# Shaping a nanobody against Immunity protein 8

The target was Immunity protein 8 from Nocardia, or possibly one domain of it. Its binding site spanned helices, strands and loops, mixing hydrophobic side chains with polar and charged ones.

Target sequence: MKAELKAINSPDADLQPGSLEGRDAIAVQFLAGLRGMEGEESFDLLVCTPRWIAEQVNRTGWIVGRHKLIVDRIDLDAVTQYLRGYIAGLDEPSWPELAAKLGRIGMWEFEDYRDRG

Starting nanobody: QVQLVESGGGMVQPGGSLRLSCAASGFTLSRSYMSWVRRAPGKGPEWVSSISGFLGYELYADSVKGRFTISRDNAKNTLYLQMNSLKPEDTALYYCAKHNLGRASSTHDWGQGTQVTVSS

Predicted complex (target, then binder):
Amino acid sequence: MKAELKAINSPDADLQPGSLEGRDAIAVQFLAGLRGMEGEESFDLLVCTPRWIAEQVNRTGWIVGRHKLIVDRIDLDAVTQYLRGYIAGLDEPSWPELAAKLGRIGMWEFEDYRDRG
Amino acid sequence: QVQLVESGGGMVQPGGSLRLSCAASGFTLSRSYMSWVRRAPGKGPEWVSSISGFLGYELYADSVKGRFTISRDNAKNTLYLQMNSLKPEDTALYYCAKHNLGRASSTHDWGQGTQVTVSS
Repeated sequence: MKAELKAINSPDADLQPGSLEGRDAIAVQFLAGLRGMEGEESFDLLVCTPRWIAEQVNRTGWIVGRHKLIVDRIDLDAVTQYLRGYIAGLDEPSWPELAAKLGRIGMWEFEDYRDRG
Repeated sequence: QVQLVESGGGMVQPGGSLRLSCAASGFTLSRSYMSWVRRAPGKGPEWVSSISGFLGYELYADSVKGRFTISRDNAKNTLYLQMNSLKPEDTALYYCAKHNLGRASSTHDWGQGTQVTVSS
């Protein structure tokens, strides 16, 4: 089964024209689902620069690296192209397995969810 | 029914401190992407700080890093902005904003704002 990107948003992009200029980190949510089918699930991602990471490490001593895309500069179009490429490379037997692989990039809304036995 | 009510603004001398509050109702604040945005006299909106909902990352504009701290109290459904080492350039009307993430629209709900004036 193949997945596809259905939508991508950043809460920071809607504040005003140019609101992403000069930013070192932004929140991004992407929606993905089965290619050619209705339905999607959400994945939360922090897009950030090495400068932002250095600032966080300097402040707290550490940062957990999961669910981050580290970029030279904030460019939502470039992030979108990366996600499409990553998603296009996936092929798994089921949606949950596809979503687990997408969860390597963004925090899947059902991450660590357990079926009721 | 989303309501955001800012408070805690006032007049303060340079180097002083204030804590702004944003009382939220009609939604669960801890799951929402929340921001502080300010508008100085004669200028457009300027992003100050955000806290991501579930992930909890705190983001700051360069102009306020090290001086301002965003936080939330989930039991009170209230967002805070602790402002230290205030400068005249921080004078502005401060708004909290809730991001409405959706496939068809990506908008914000805004409060009415609270005035911060920094002058000697």

All structures and outcomes were computed, and none was confirmed by experiment. Each design was made from the baseline, the best sequence up to that point. Numbering runs sequentially along each chain rather than by an antibody scheme, and residues belong to the nanobody unless marked as the target's.

## 1. Tyr33 to His

Mutating Tyr33 to His in CDR1 left predicted affinity about the same. Tyrosine had rested against target Pro11, Asp12 and Ala27 and hydrogen-bonded to the aspartate. Histidine kept only the proline contact, a loss with no evident cost. The baseline stayed.

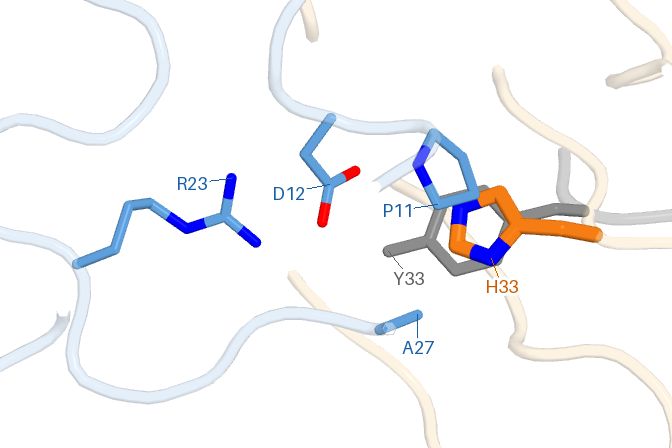
Tyr33 to His, with the old side chain gray, the new one orange, and target Pro11, Asp12 and Ala27 blue. Here and below, any dashes link polar atoms that lie close in one sampled model; the description keeps to bonds found in a majority of the models.

## 2. His99 to Asp, Arg103 to Asn

With His99 changed to Asp and Arg103 to Asn in CDR3, the design ranked lower and was dropped. His99 had touched target Pro11, while Arg103 had formed a salt bridge with target Glu40. The mutant could not be placed reliably, leaving the cause unclear.

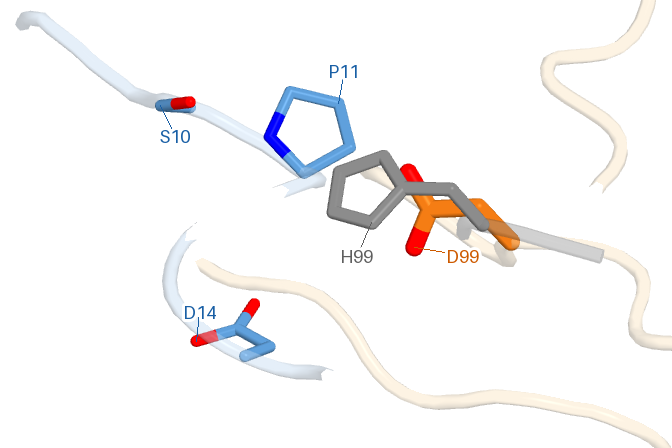
His99 to Asp beside target Ser10, Pro11 and Asp14.

## 3. Tyr33 to Lys, Ser106 to Thr

Changing Tyr33 to Lys and Ser106 to Thr made predicted affinity fall sharply. In the baseline, which was retained, Tyr33 hydrogen-bonded to target Asp12 and Ser106 in CDR3 to target Asp14. These bonds may have been disturbed, but the new complex was too uncertain to tell.

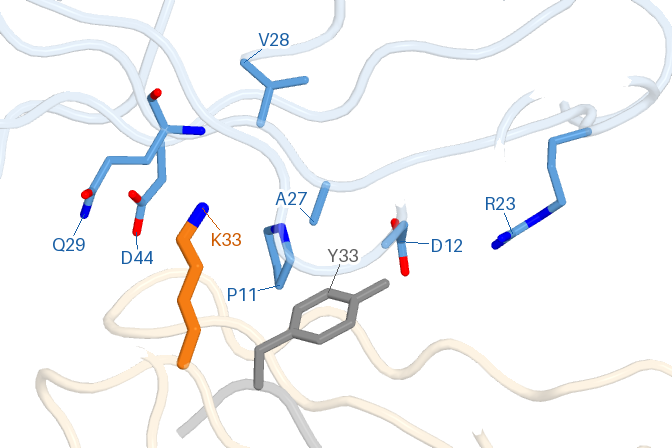
Tyr33 to Lys near target Pro11, Asp12 and Ala27.

## 4. His99 to Tyr, Leu101 to Phe

The design combining His99 to Tyr with Leu101 to Phe was predicted to bind more tightly and became the baseline. Tyr99 kept the contact with target Pro11 and added target Ser10. Leu101 had met target Asn9 and Gln29, whereas Phe101 also reached target Ala7, Ile8 and Leu31. The larger CDR3 side chains probably covered this surface more fully, though their contributions could not be separated.

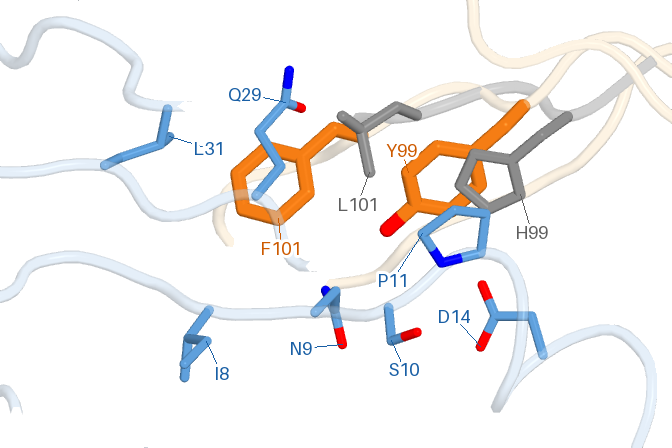
Leu101 to Phe and His99 to Tyr with target Asn9, Pro11, Gln29 and Leu31.

## 5. Tyr33 to Val, His108 to Leu

Tyr33 to Val together with His108 to Leu ranked far lower, and the pair was discarded. Tyr33 had lain against target Pro11 and Ala27, and His108 in CDR3 against target Leu15. No dependable arrangement emerged for the mutant, so contacts could not explain the drop.

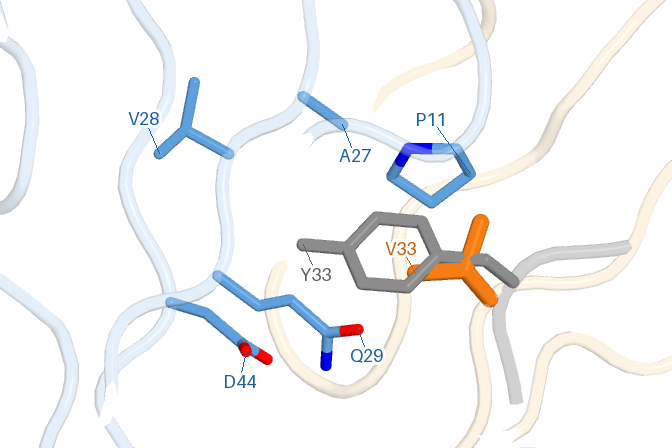
Tyr33 to Val near target Pro11, Ala27 and Gln29.

## 6. Tyr99 to Asp, Gly102 to Ala

When Tyr99 was mutated to Asp and Gly102 to Ala, predicted affinity fell steeply, so the baseline held. Asp99 retained target Pro11 but lost target Ser10. Gly102 had grazed target Asn9, while alanine found no consistent partner. Both designs with Asp99 fared poorly, suggesting repulsion from nearby target Asp14, although each carried a second mutation.

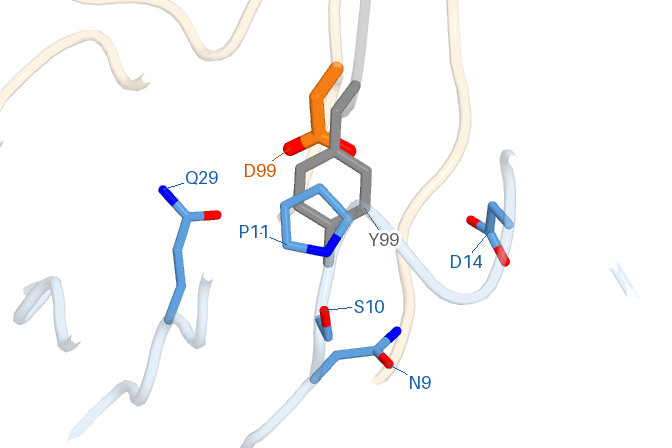
Tyr99 to Asp beside target Ser10, Pro11 and Asp14.

## 7. Phe54 to Leu, Gly102 to Ser

After mutation of Phe54 to Leu and Gly102 to Ser, predicted affinity rose, and both were carried forward. Leu54 in CDR2 sat against target Met107 as phenylalanine had, and Ser102 brushed target Leu31 instead of Asn9. Elsewhere, Leu55 gained contact with target His67, and Tyr99 a hydrogen bond to target Asn9. The benefit may therefore have come indirectly, from the loops settling differently.

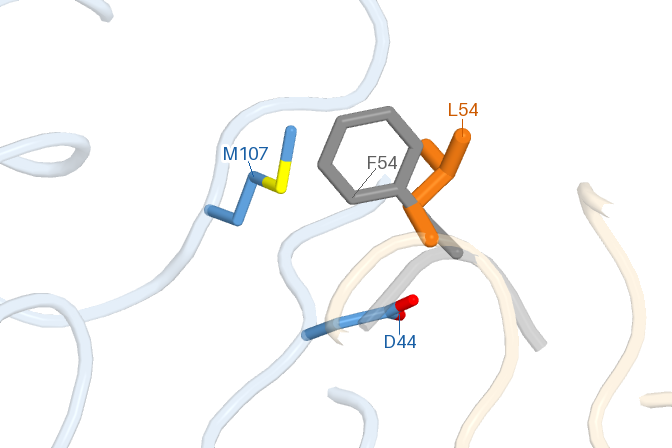
Phe54 to Leu with target Asp44 and Met107.

## 8. Leu54 to Val, Tyr57 to Leu

The CDR2 mutations Leu54 to Val and Tyr57 to Leu ranked about level with the baseline and were not adopted. Valine still reached target Met107. Tyr57 had contacted target Leu46, Trp52, Ile63 and Lys68, hydrogen-bonding to the lysine, but Leu57 kept only target Leu46. The contacts did not explain why so little changed in rank.

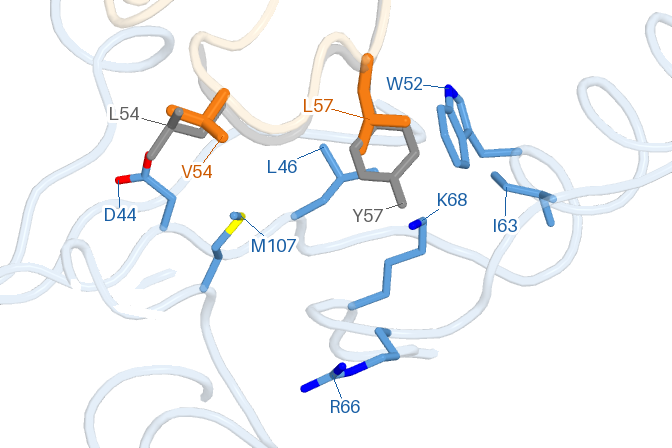
Tyr57 to Leu and Leu54 to Val with target Leu46, Trp52, Lys68 and Met107.

## 9. Ser50 to Asn, Tyr99 to Leu

Carrying Ser50 to Asn and Tyr99 to Leu, the nanobody was predicted to bind more weakly, and neither was kept. Asn50 in CDR2 turned a marginal contact with target Asp12 into a hydrogen bond, and Leu59 gained target Ala27 and Leu46. Leu99 stayed on target Pro11 but lost the hydrogen bond to target Asn9, which perhaps outweighed those gains.

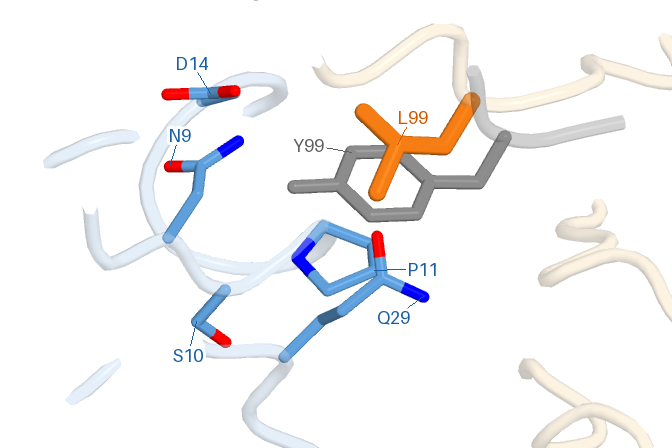
Tyr99 to Leu near target Asn9, Pro11 and Asp14.

## 10. Ser52 to Met

The single mutation Ser52 to Met ranked higher and entered the baseline. Serine in this CDR2 position had scarcely reached target Ala27, whereas methionine nestled against both target Ala27 and Leu46. Its long, flexible, nonpolar side chain probably filled spare room over these hydrophobic strand residues.

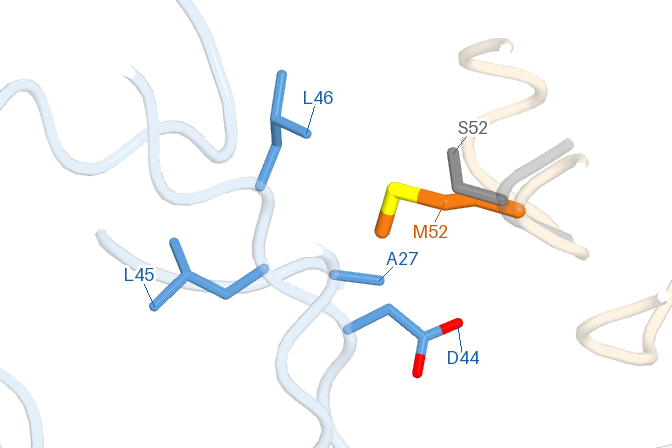
Ser52 to Met with target Ala27, Asp44, Leu45 and Leu46.

## 11. Phe101 to Thr

On changing Phe101 to Thr, predicted affinity fell, so phenylalanine stayed. The ring had spanned target Ala7, Ile8, Asn9, Gln29 and Leu31. Threonine touched that leucine and hydrogen-bonded to the glutamine. Ser106 gained packing against target Asp14, but Leu55 and Arg103 lost theirs against target Leu45 and Glu40, respectively. A new hydrogen bond apparently could not replace broad coverage.

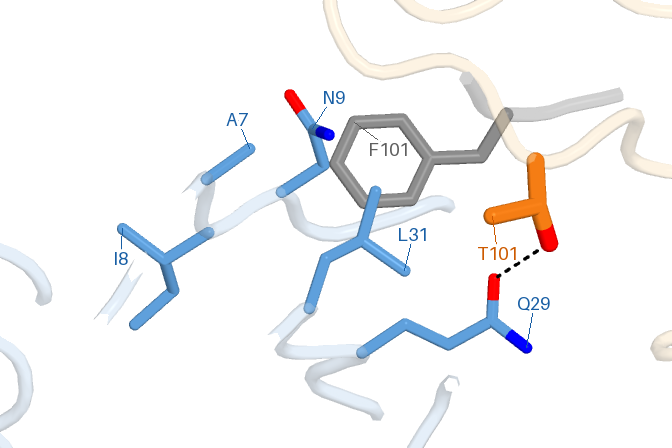
Phe101 to Thr with target Ala7, Ile8, Asn9, Gln29 and Leu31.

## 12. Tyr33 to Val, Arg103 to Asn

Tyr33 to Val paired with Arg103 to Asn left predicted affinity essentially unchanged, and the baseline stood. Val33 kept only target Pro11. Asn103 gave up the salt bridge to target Glu40 but also removed a positive charge beside target Lys6. That relief, with new contacts from Met52 to target Leu45 and Leu59 to target Ala27, may have balanced the losses.

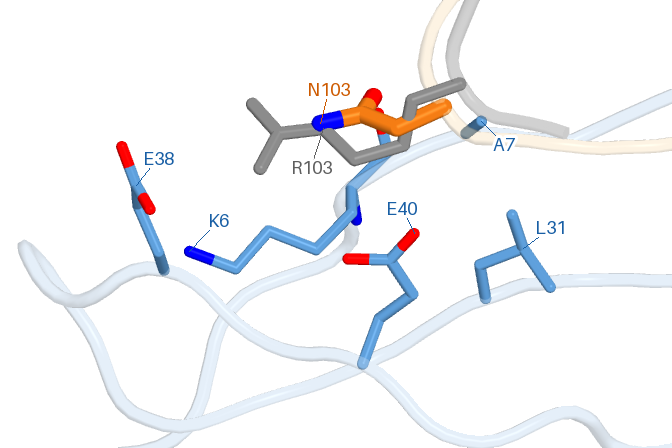
Arg103 to Asn near target Lys6, Leu31 and Glu40.

## 13. His108 to Leu

With His108 to Leu alone, the design was predicted to bind more tightly and replaced the baseline. Histidine had touched target Asp14 and Leu15, while leucine met only the latter, a plausible hydrophobic match. Tyr99 now contacted and hydrogen-bonded to target Asp14, and Tyr33 gained target Leu15 as Trp110 lost it. The drop in design 5 thus probably reflected Val33, the combination or the earlier background.

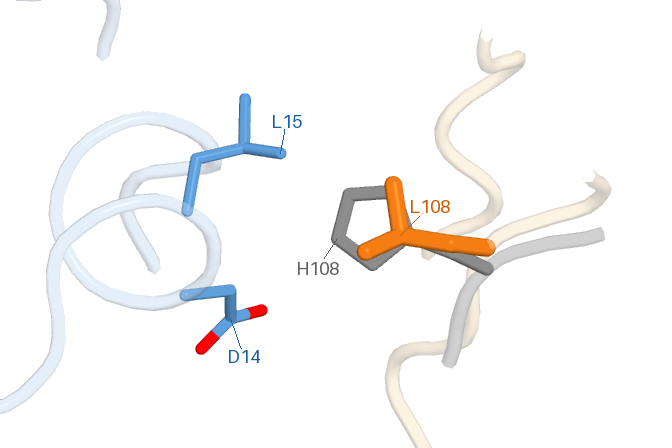
His108 to Leu beside target Asp14 and Leu15.

## 14. Tyr99 to Leu

Made on its own, Tyr99 to Leu ranked far lower and was rejected. Tyrosine had hydrogen-bonded to target Asn9 and Asp14 while lying against target Pro11, Asp14 and Gln29. Leucine preserved only the proline contact. Phe101 also lost target Ala7 and Ile8, and Arg31 its hydrogen bond to the backbone of target Glu109, suggesting that the tyrosine helped seat the wider interface.

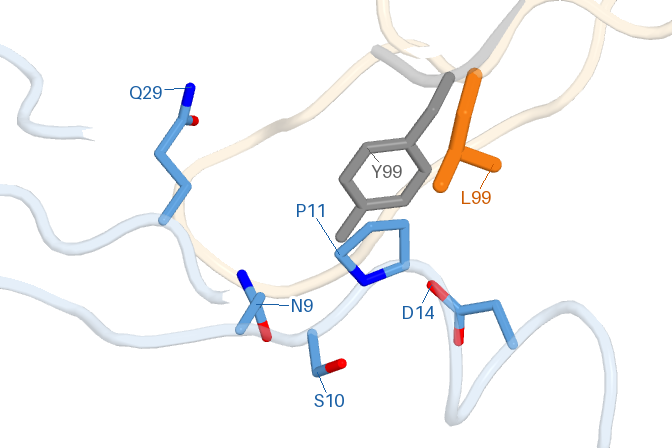
Tyr99 to Leu among target Asn9, Pro11, Asp14 and Gln29.

## 15. Leu55 to Lys, Leu59 to Val

The CDR2 pair Leu55 to Lys and Leu59 to Val was predicted to bind much more weakly and was set aside. Leu55 had contacted target Asp44, Leu45, His67 and Met107, of which lysine kept only the methionine. Val59 held target Ala25 but lost target Ile26. Arg31, Tyr33 and Tyr99 also shed contacts. Poorer hydrophobic packing was a likely cause, though neither mutation was tested alone.

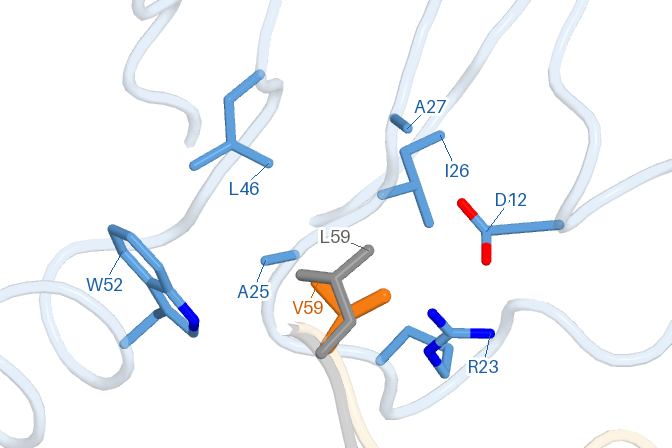
Leu59 to Val near target Ala25, Ile26 and Leu46.

## 16. Tyr33 to Asn, Ser50 to Thr

With Tyr33 mutated to Asn and Ser50 to Thr, predicted affinity fell, and the baseline remained. Asn33 kept target Pro11 but lost target Leu15 and Ala27, while Thr50 took over hydrogen bonding to target Asp12. Leu59 gained packing, yet Tyr99 lost target Asp14 and Gln29. Since other replacements of Tyr33 had been tolerated, the disturbance at Tyr99 may have mattered more.

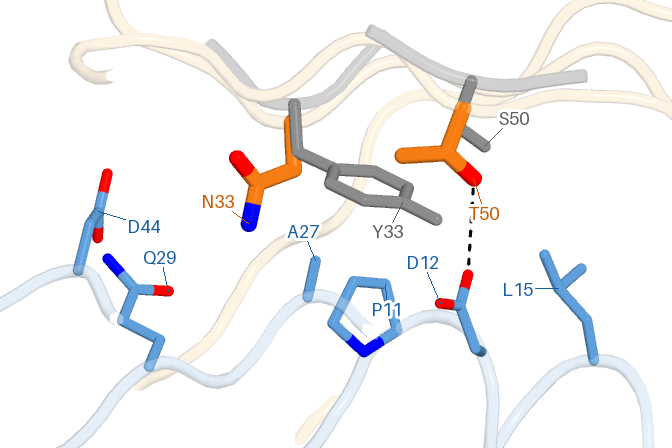
Tyr33 to Asn and Ser50 to Thr with target Pro11, Asp12, Leu15 and Ala27.

## What the target wanted from a binder

Design 13 was the best overall and ranked far higher than the start. It carried Ser52 to Met, Phe54 to Leu, His99 to Tyr, Leu101 to Phe, Gly102 to Ser and His108 to Leu, and its interface was modelled with confidence.

Final nanobody: QVQLVESGGGMVQPGGSLRLSCAASGFTLSRSYMSWVRRAPGKGPEWVSSIMGLLGYELYADSVKGRFTISRDNAKNTLYLQMNSLKPEDTALYYCAKYNFSRASSTLDWGQGTQVTVSS

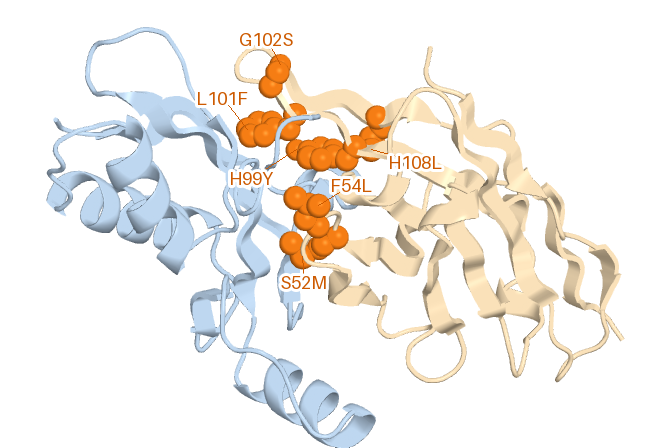
The final complex, with the target pale blue, the nanobody pale orange and side chains differing from the start as orange spheres.

In CDR3, the predictions favored tyrosine at 99, combining a ring against target Pro11 with hydrogen bonds to target Asn9 and Asp14. They also favored a broad aromatic side chain at 101, across the target strands bearing Ala7 and Leu31, and leucine at 108 against target Leu15. In CDR2, they preferred nonpolar reach: methionine at 52 over target Ala27 and Leu46 and, on paired evidence only, leucines at 55 and 59. Positions 54, 57 and 103 accepted some substitutions, while tolerance at 33 varied with the replacement and its context.

The clearest changes to avoid were trading the rings at 99 and 101 for smaller side chains. Less certainly, the predictions disfavored aspartate at 99, lysine at 33 or 55, and a shorter side chain at 59. New hydrogen bonds at 50 or 101 did not rescue designs that gave up an aromatic ring.